Reading an M67 peptidase surface through nanobody replacements

Target, M67 family peptidase from a Nitrososphaeria archaeon: MLKIEIRKEHLEEIIKHCSEVYPEECCGLLVGKRCGEKIVVEDFKSTANVFEGDRRFRYTIDPKEYLEVDRIASEKGLEIVGAFHSHTFYGVNPSLKDLELAIPTYVYLIISFLGIHVNFKAWMINEHLKSFSEVVIETV

Starting nanobody, the first parent sequence: EVQLQASGGGLVQAGGSLRLSCAASRSSLTILVTGWYRQAPGKQRELVASIFGSGYTDYPDSVKGRFAISRDNAENTVYLQMNSLKPEDTAVYYCNTLASNLEQFWGQGTQVTVSS

Predicted complex (target, then binder):
């Protein structure tokens, strides 16, 4: 069963970032290692949402930030293993747009920040079904 | 842990104003959202104002334009300014925080009574 391992402190920091840009969607990158059916998240990078439209409903990770994170991760023997973003008007389910833009090997951590109600789930695209499958989150 | 102390309630005539305060104890936890709730007898508790880490504020239609939430980071205190009060605003008012560990913390209530 595919799973993601993430430090509790990192998850809390990601959610803090969401609160600091609310009601706009936050976004960023997950850095770590792939260990068989487990993705181990060792670091994360919060990135600016550079979507040129209404950022309350969509996000875009700055390509320059993406490349810099990728370079730094590689220097440490790590890789980008996924991304995170928040939903401020929707639950934790990926949108059709998320599905269209999904990278097959990435895990997607979606934080639903609906006022004072916060939930999160992780997802990975199933290319055969052209849909997201839920990934189990283990916090450490 | 976050301990919250709500104060500032009282008796006021319709059309009057009150200012509620919610003072938070020192904590290693980051406060993500602070909200004010109210509960009248026989009614469900309802959110009447919220303020987020970004400074964004939100209000239901029933109080929009009359209530204003604000934050004083130096005093670790959140205020609710209530203007143009109506008898239907009578309730016990509670402050609540959502903290970085995703736990909610509640203050004790402060009674607001609006006479006609």
């Amino acid at each position: 069963m595919l799973k993601i391992e993430i430090r509790k402190e990192h998850l809390e920091e990601i959610i803090k970032h969401c609160s600091e840009v609310y009601p706009e969607e936050c976004c960023g990158l997950l850095v770590g290692k792939r260990c068989g059916e487990k993705i181990v998240v060792e670091d994360f990078k919060s990135t600016a949402n550079v979507f040129e439209g209404d950022r309350r409903f969509r996000y875009t990770i700055d390509p320059k930030e993406y490349l810099e994170v990728d370079r730094i991760a590689s220097e440490k023997g790590l890789e980008i293993v996924g991304a995170f973003h928040s939903h401020t008007f929707y639950g934790v389910n990926p949108s059709l747009k998320d599905l269209e833009l999904a990278i097959p090997t990435y895990v997607y951590l979606i934080i639903s920040f609906l006022g004072i109600h916060v939930n999160f789930k992780a997802w990975m695209i199933n290319e055969h079904l052209k849909s997201f499958s839920e990934v189990v989150i283990e916090t450490v | 842990e976050v301990q919250l102390q709500a104060s500032g309630g009282g008796l006021v005539q319709a059309g009057g104003s009150l200012r509620l305060s919610c003072a938070a104890s020192r904590s290693s936890l980051t406060i993500l959202v602070t909200g004010w709730y109210r509960q009248a007898p026989g009614k469900q508790r309802e959110l009447v104002a919220s303020i987020f880490g970004s400074g964004y504020t939100d209000y239901p239609d029933s109080v929009k334009g009359r209530f204003a939430i604000s934050r004083d980071n130096a005093e670790n205190t959140v205020y609710l300014q209530m203007n143009s009060l109506k008898p239907e605003d009578t309730a016990v008012y509670y402050c609540n925080t959502l903290a970085s560990n995703l736990e909610q913390f509640w203050g004790q209530g402060t009674q607001v009574t609006v006479s006609s």

Both chains are numbered sequentially from their first residue, so antibody numbering schemes do not apply. Everything here, structures and outcomes alike, is computed by a prediction model; no binding was measured.

The site on the target combines a helix (K8, L11, E12, I15, K16, S19, E20, V21), the loop residues Y22, P23, G115 and I116, and strand residues F113, H117, V118 and F120. It is greasy in the middle, with charged and polar groups along the helix. In the starting model, the binder's CDR1 places T30 and L32 near K16 and V33 against F113 and I116. In CDR2, F52 and Y56 cover Y22 and its neighbors, while S54 hydrogen-bonds with S19 and Y22. In CDR3, L98 and L102 meet the nonpolar strand residues, and L102 also reaches I15.

1. What happens when CDR1 takes V33I, a slightly longer nonpolar side chain, and T34S, a slightly smaller polar one, while CDR3 takes N101G, which removes a side chain?
Prediction: V33I/T34S/N101G underperforms the parent sequence in silico, so the parent stays. V33 had rested on F113 and I116, and N101 only grazed E12. The variant's placement is too uncertain to read new contacts, so the cause stays open.

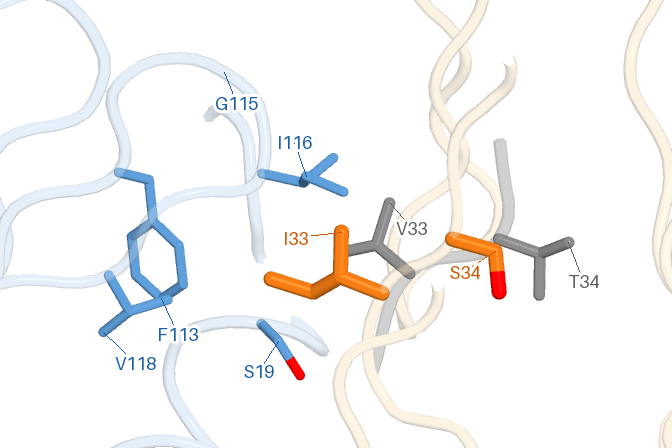
V33I and T34S near target residues F113, G115 and I116, with old side chains gray, new ones orange and the target's residues blue. Dashes in these pictures mark polar contacts in a single prediction; the text counts only contacts that most of the models share.

2. Can CDR3 take a positive charge at N96K and lose a hydroxyl at S100A?
Prediction: N96K/S100A is inferior by the score, and the parent is kept. Before the change, N96 made slight contact with I116 and S100 with E12. The new complex is again not modelled reliably, so neither replacement can be singled out.

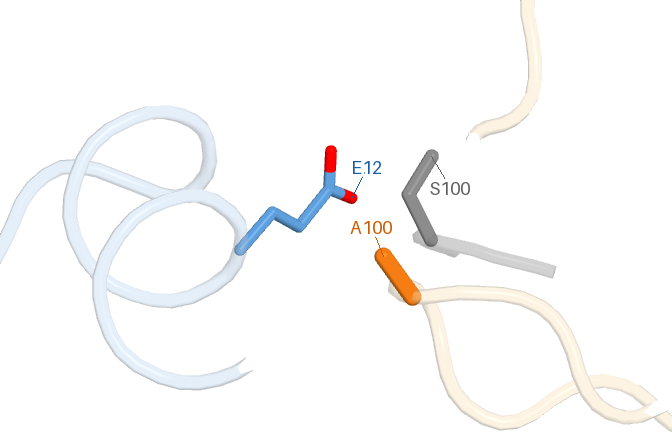
S100A in CDR3, shown beside target residue E12.

3. How does the interface respond to L32I in CDR1 together with F52D and S54N in CDR2?
Prediction: L32I/F52D/S54N underperforms by a wide margin, leaving the parent unchanged. L32 had touched K16 and S19, F52 had covered Y22, F113 and G115, and S54 had hydrogen-bonded with S19 and Y22. No trustworthy new arrangement emerges. One likely factor is F52D, which puts a charge where an aromatic ring met nonpolar residues.

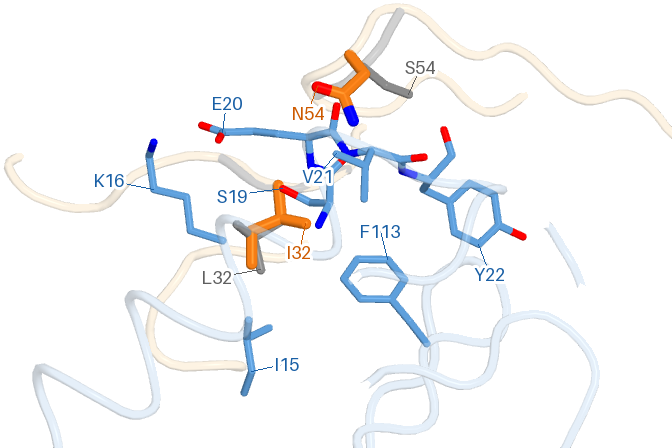
S54N and L32I laid onto the earlier design's pose, near target residues K16, S19, E20 and Y22.

4. What if V33R brings a long, charged side chain into CDR1 while F52L trades an aromatic ring for a smaller nonpolar group in CDR2?
Prediction: V33R/F52L is far inferior by the score, and the parent carries on. Both original residues leaned on F113, with V33 also meeting I116 and F52 also meeting Y22 and G115. The variant's pose is unreliable, but charge entering this greasy center probably hurts.

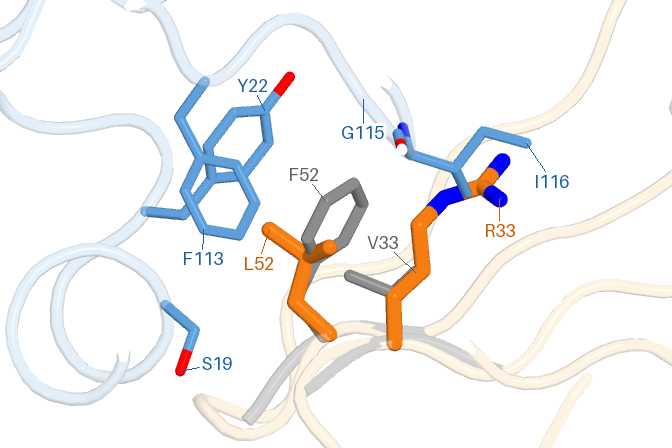
F52L and V33R laid onto the earlier design's pose, near target residues Y22, F113, G115 and I116.

5. Does V33R fare differently when its partner is T30F, a large aromatic replacement in CDR1?
Prediction: T30F/V33R underperforms the parent, which remains in place. F30 still rests on K16, as T30 did. The R33 side chain hydrogen-bonds to the backbone of G115 and I116 and keeps touching I116, but contact with F113 is gone. The new hydrogen bonds may not repay the cost of burying a charge.

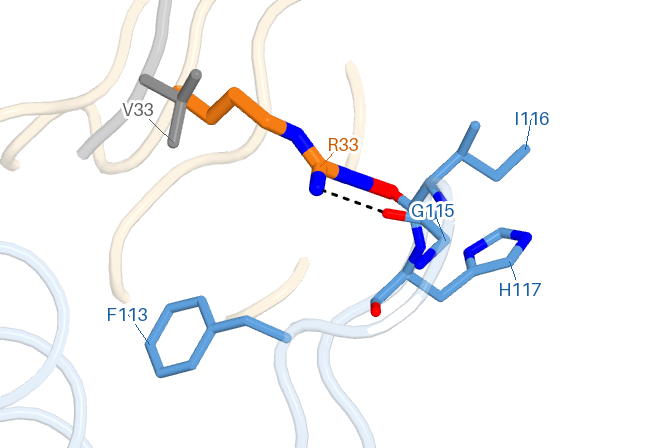
V33R near target residues F113, G115, I116 and H117.

6. V33I returns, now beside I31F, an aromatic replacement in CDR1. What does this pair do?
Prediction: I31F/V33I outperforms the parent in silico and becomes the new parent sequence. I33 keeps V33's contacts with F113 and I116, while F31, like I31, has no steady contact with the target. Around them, L47, S50 and F52 now reach I116, though T30 loses K16. Extra nonpolar bulk at position 33 may suit this patch, but V33I also belonged to the weaker set in step 1, and the pair is not separated.

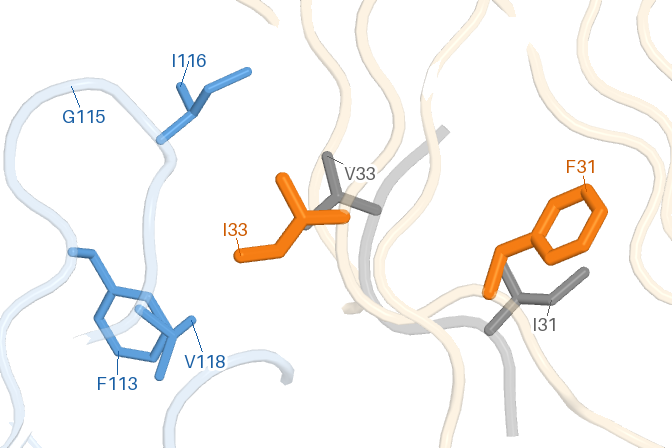
V33I and I31F near target residues F113, G115, I116 and V118.

7. On this new parent, what follows from T34S in CDR1, G53R in CDR2 and N96K in CDR3?
Prediction: T34S/G53R/N96K is superior by the score, and all three replacements are carried forward. G53 had offered only a backbone hydrogen bond with S19. R53 lies along K16, S19 and E20 and forms a salt bridge with E20, despite the like charge of K16 nearby. K96 gains contact with I116, and S34 touches it lightly. Pairing opposite charges at E20 is a plausible contributor, though the three changes came together.

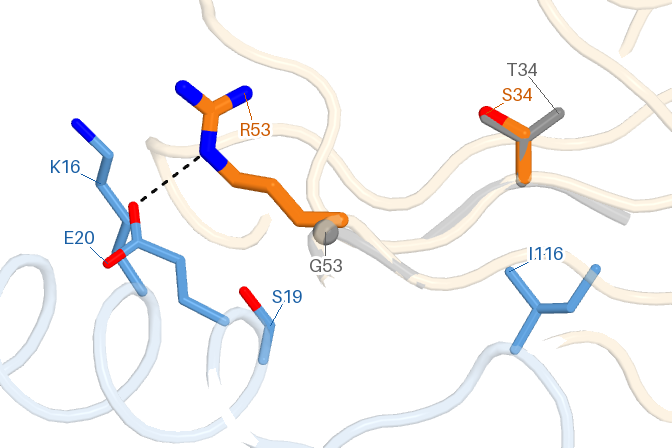
G53R and T34S near target residues K16, S19, E20 and I116.

8. Is anything gained by neutralizing a charge with D58N in CDR2 and stripping a side chain with N101G in CDR3?
Prediction: D58N/N101G falls far below the parent in silico, so neither is kept. N58 touches Y22 lightly where D58 made no steady contact, and G101 still brushes K8 and E12. Elsewhere, L47 loses I116, S54 loses V21 and Q104 loses its hydrogen bond to H117. These modest shifts do not fully explain so large a drop.

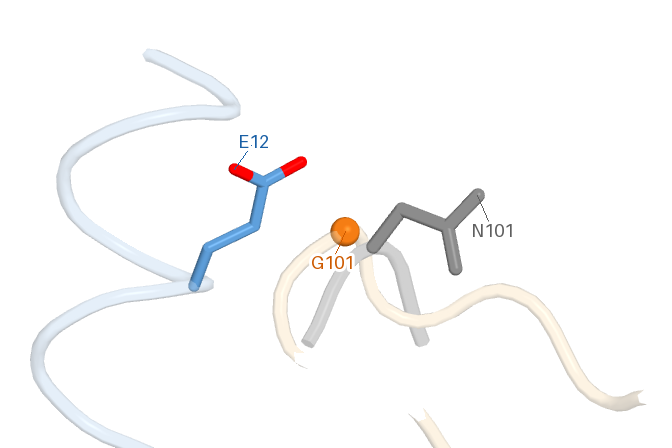
N101G in CDR3, beside target residue E12.

9. What if D58N is instead joined by L29E, which places a negative charge in CDR1?
Prediction: L29E/D58N is inferior by the score, and the parent holds. The N58 side chain gains a hydrogen bond to Y22, while position 29 has no steady target contact before or after. L47 again loses I116, and S54 loses V21. Exchanging a nonpolar residue for a charged one at 29 may disturb the binder itself, but the contacts cannot confirm that.

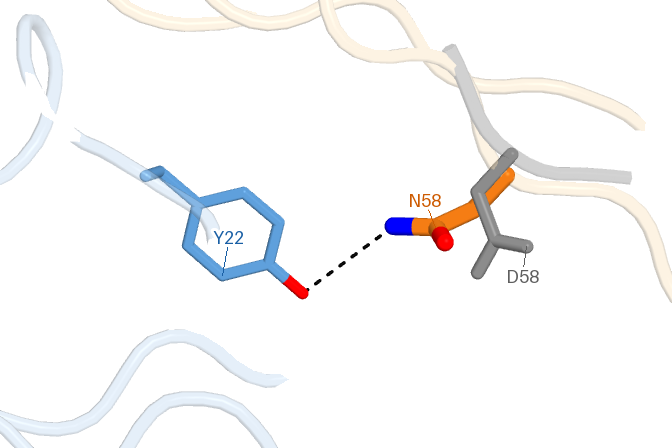
D58N in CDR2, beside target residue Y22.

10. How do three larger polar or charged side chains perform together: T30E in CDR1, S54Y in CDR2 and L102Y in CDR3?
Prediction: T30E/S54Y/L102Y underperforms heavily, and the parent is retained. E30 does form a salt bridge with K16, and Y102 spreads over L11, E12, I15 and F120. Y54, however, keeps only E20, losing V21 and the hydrogen bonds with S19 and Y22. Tyrosine is probably too bulky for the place the small serine occupied.

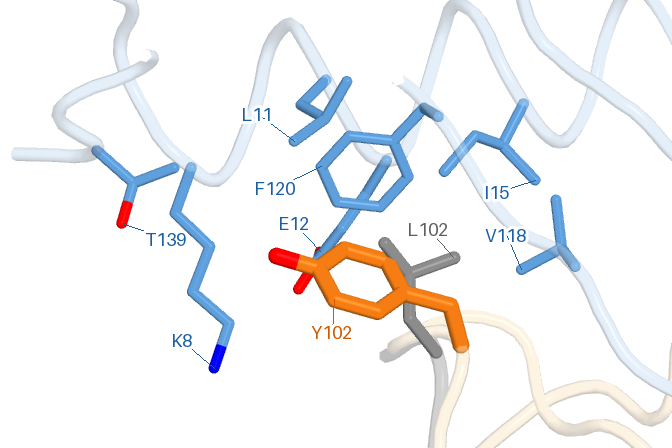
L102Y near target residues L11, E12, I15 and F120.

11. Will CDR1 accept the large aromatic S34W next to the charged G35D?
Prediction: S34W/G35D is far inferior by the score, and the parent stays. S34 and G35 had only light contact with I116, and W34 and D35 have no steady target contact at all. Their neighbors suffer too: I33 and L47 lose I116, and R53 loses K16. Added bulk and charge likely disturb the nonpolar cluster around I116.

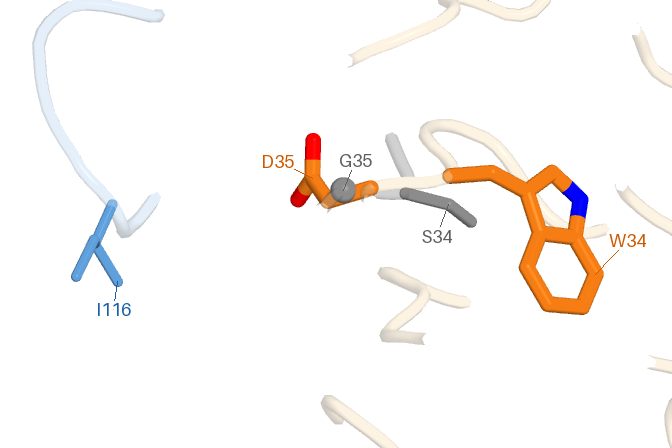
S34W and G35D near target residue I116.

12. What do two new negative charges do, Y56E in CDR2 and Q104E in CDR3?
Prediction: Y56E/Q104E underperforms the parent by a large margin and is dropped. E56 still lies against Y22 and P23, and E104 keeps the hydrogen bond to H117. R53 loses K16 and S54 loses V21, while S50 gains I116. A charged side chain is probably a poorer match than an aromatic ring for Y22 and P23, though the contacts explain only part of the drop.

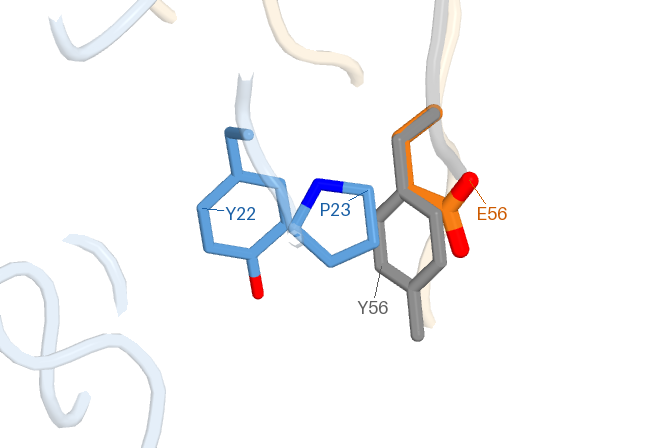
Y56E in CDR2, beside target residues Y22 and P23.

13. D58N comes back, this time with Q104G, which deletes a side chain in CDR3. What is the effect?
Prediction: D58N/Q104G is far superior by the score and becomes the parent sequence. N58 touches Y22 lightly, and G104 gives up the hydrogen bond to H117. In exchange, the side chains of Y37 and K96 hydrogen-bond to the backbone of I116, and S50 rests against that residue. These gains may outweigh the lost bond. D58N sat in weaker sets twice before, so its own share is unknown.

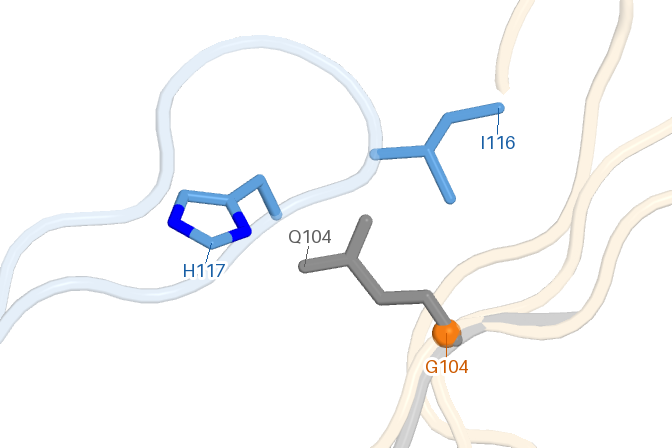
Q104G in CDR3, near target residues I116 and H117.

14. What becomes of the improved parent when T30I makes CDR1 more nonpolar and K96N shortens a CDR3 side chain and removes its charge?
Prediction: T30I/K96N is much weaker in silico, and the parent remains. I30 still meets K16. N96 stays against I116 but loses K96's hydrogen bond to its backbone; Y37's bond there goes as well, along with S50's contact. The shorter asparagine probably cannot reach as lysine does.

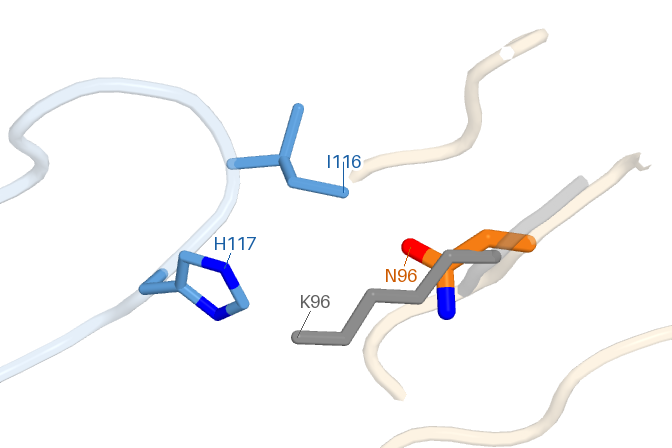
K96N in CDR3, near target residues I116 and H117.

15. Can lysine stand in for arginine at R53K while L102H puts a polar ring into CDR3?
Prediction: R53K/L102H underperforms the parent, which is kept. K53 still touches S19 and E20 but has neither the salt bridge with E20 nor the contact with K16. H102 gives up L11, keeps E12 and I15, and adds V118 and F120. The missing charge pairing is a likely cost, although L102H was not tested apart from it.

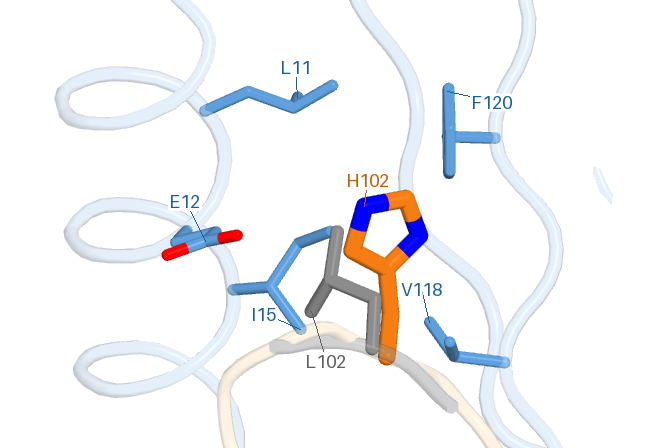
L102H near target residues L11, E12, I15, V118 and F120.

16. Does F52L work in this later parent, paired with N101S, a smaller polar replacement in CDR3?
Prediction: F52L/N101S is far inferior by the score, so the parent is unchanged. L52 keeps Y22 but loses F113, and S101 brushes E12 without K8. I33 also loses F113, and Y37 and S50 lose their contacts with I116. L102's added reach to V118 and F120 does not compensate. Leucine, smaller and not aromatic, probably covers this surface less well.

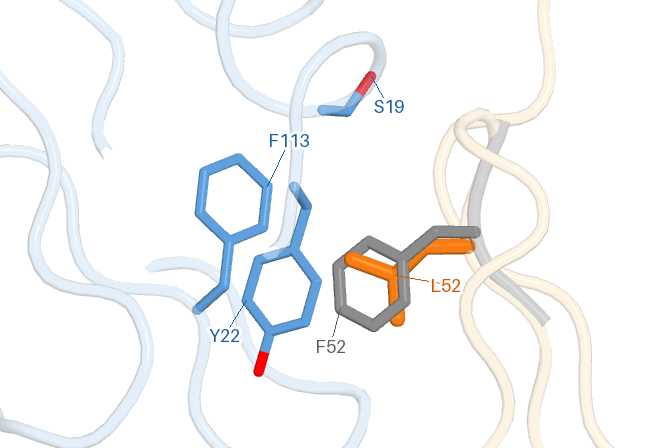
F52L in CDR2, near target residues S19, Y22 and F113.

The overall best is the parent sequence set in step 13. It carries I31F, V33I, T34S, G53R, D58N, N96K and Q104G, and by the score it is far superior to the starting nanobody: EVQLQASGGGLVQAGGSLRLSCAASRSSLTFLISGWYRQAPGKQRELVASIFRSGYTNYPDSVKGRFAISRDNAENTVYLQMNSLKPEDTAVYYCKTLASNLEGFWGQGTQVTVSS

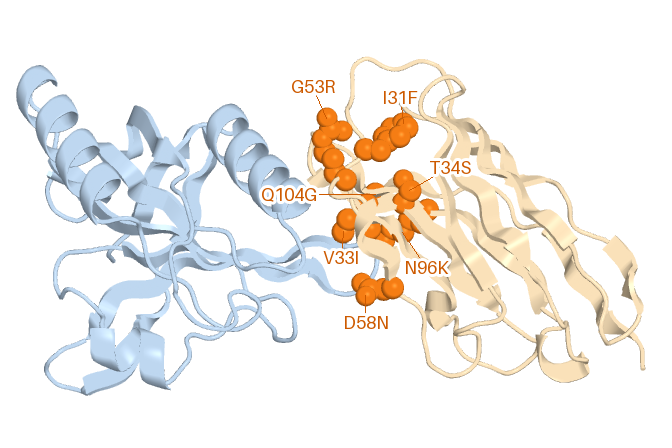
The whole final complex, with the target pale blue, the binder pale orange and the side chains that differ from the start as orange spheres.

What does this target want from a binder? Every step combined replacements, so these lessons describe what the predictions favor, not proven effects of single residues.

Around Y22, P23 and F113, they favor aromatic side chains at F52 and Y56: leucine or aspartate at 52 and glutamate at 56 appear only in weaker sets. Around S19 and Y22, they favor a small hydrogen-bonding residue, S54; asparagine and tyrosine there both accompany large losses. Beside E20, a positive charge at 53 looks useful, with arginine preferred to lysine.

Around I116 and F113, a mid-sized nonpolar residue suits position 33, and arginine there fails to help in either set. Isoleucine is in the final design but has a mixed history. K96 reaches I116 well in the later parents, though N96K first appeared in a weaker set. Near L11 and I15, leucine at 102 is favored over tyrosine or histidine.

Some positions remain puzzling. Changes at T30 and N101 occur only in weaker sets, without contacts that clearly say why. Above all, the predictions advise against placing charge or excess bulk in the greasy center, and against giving up the hydrogen bonds at S19, Y22 and I116.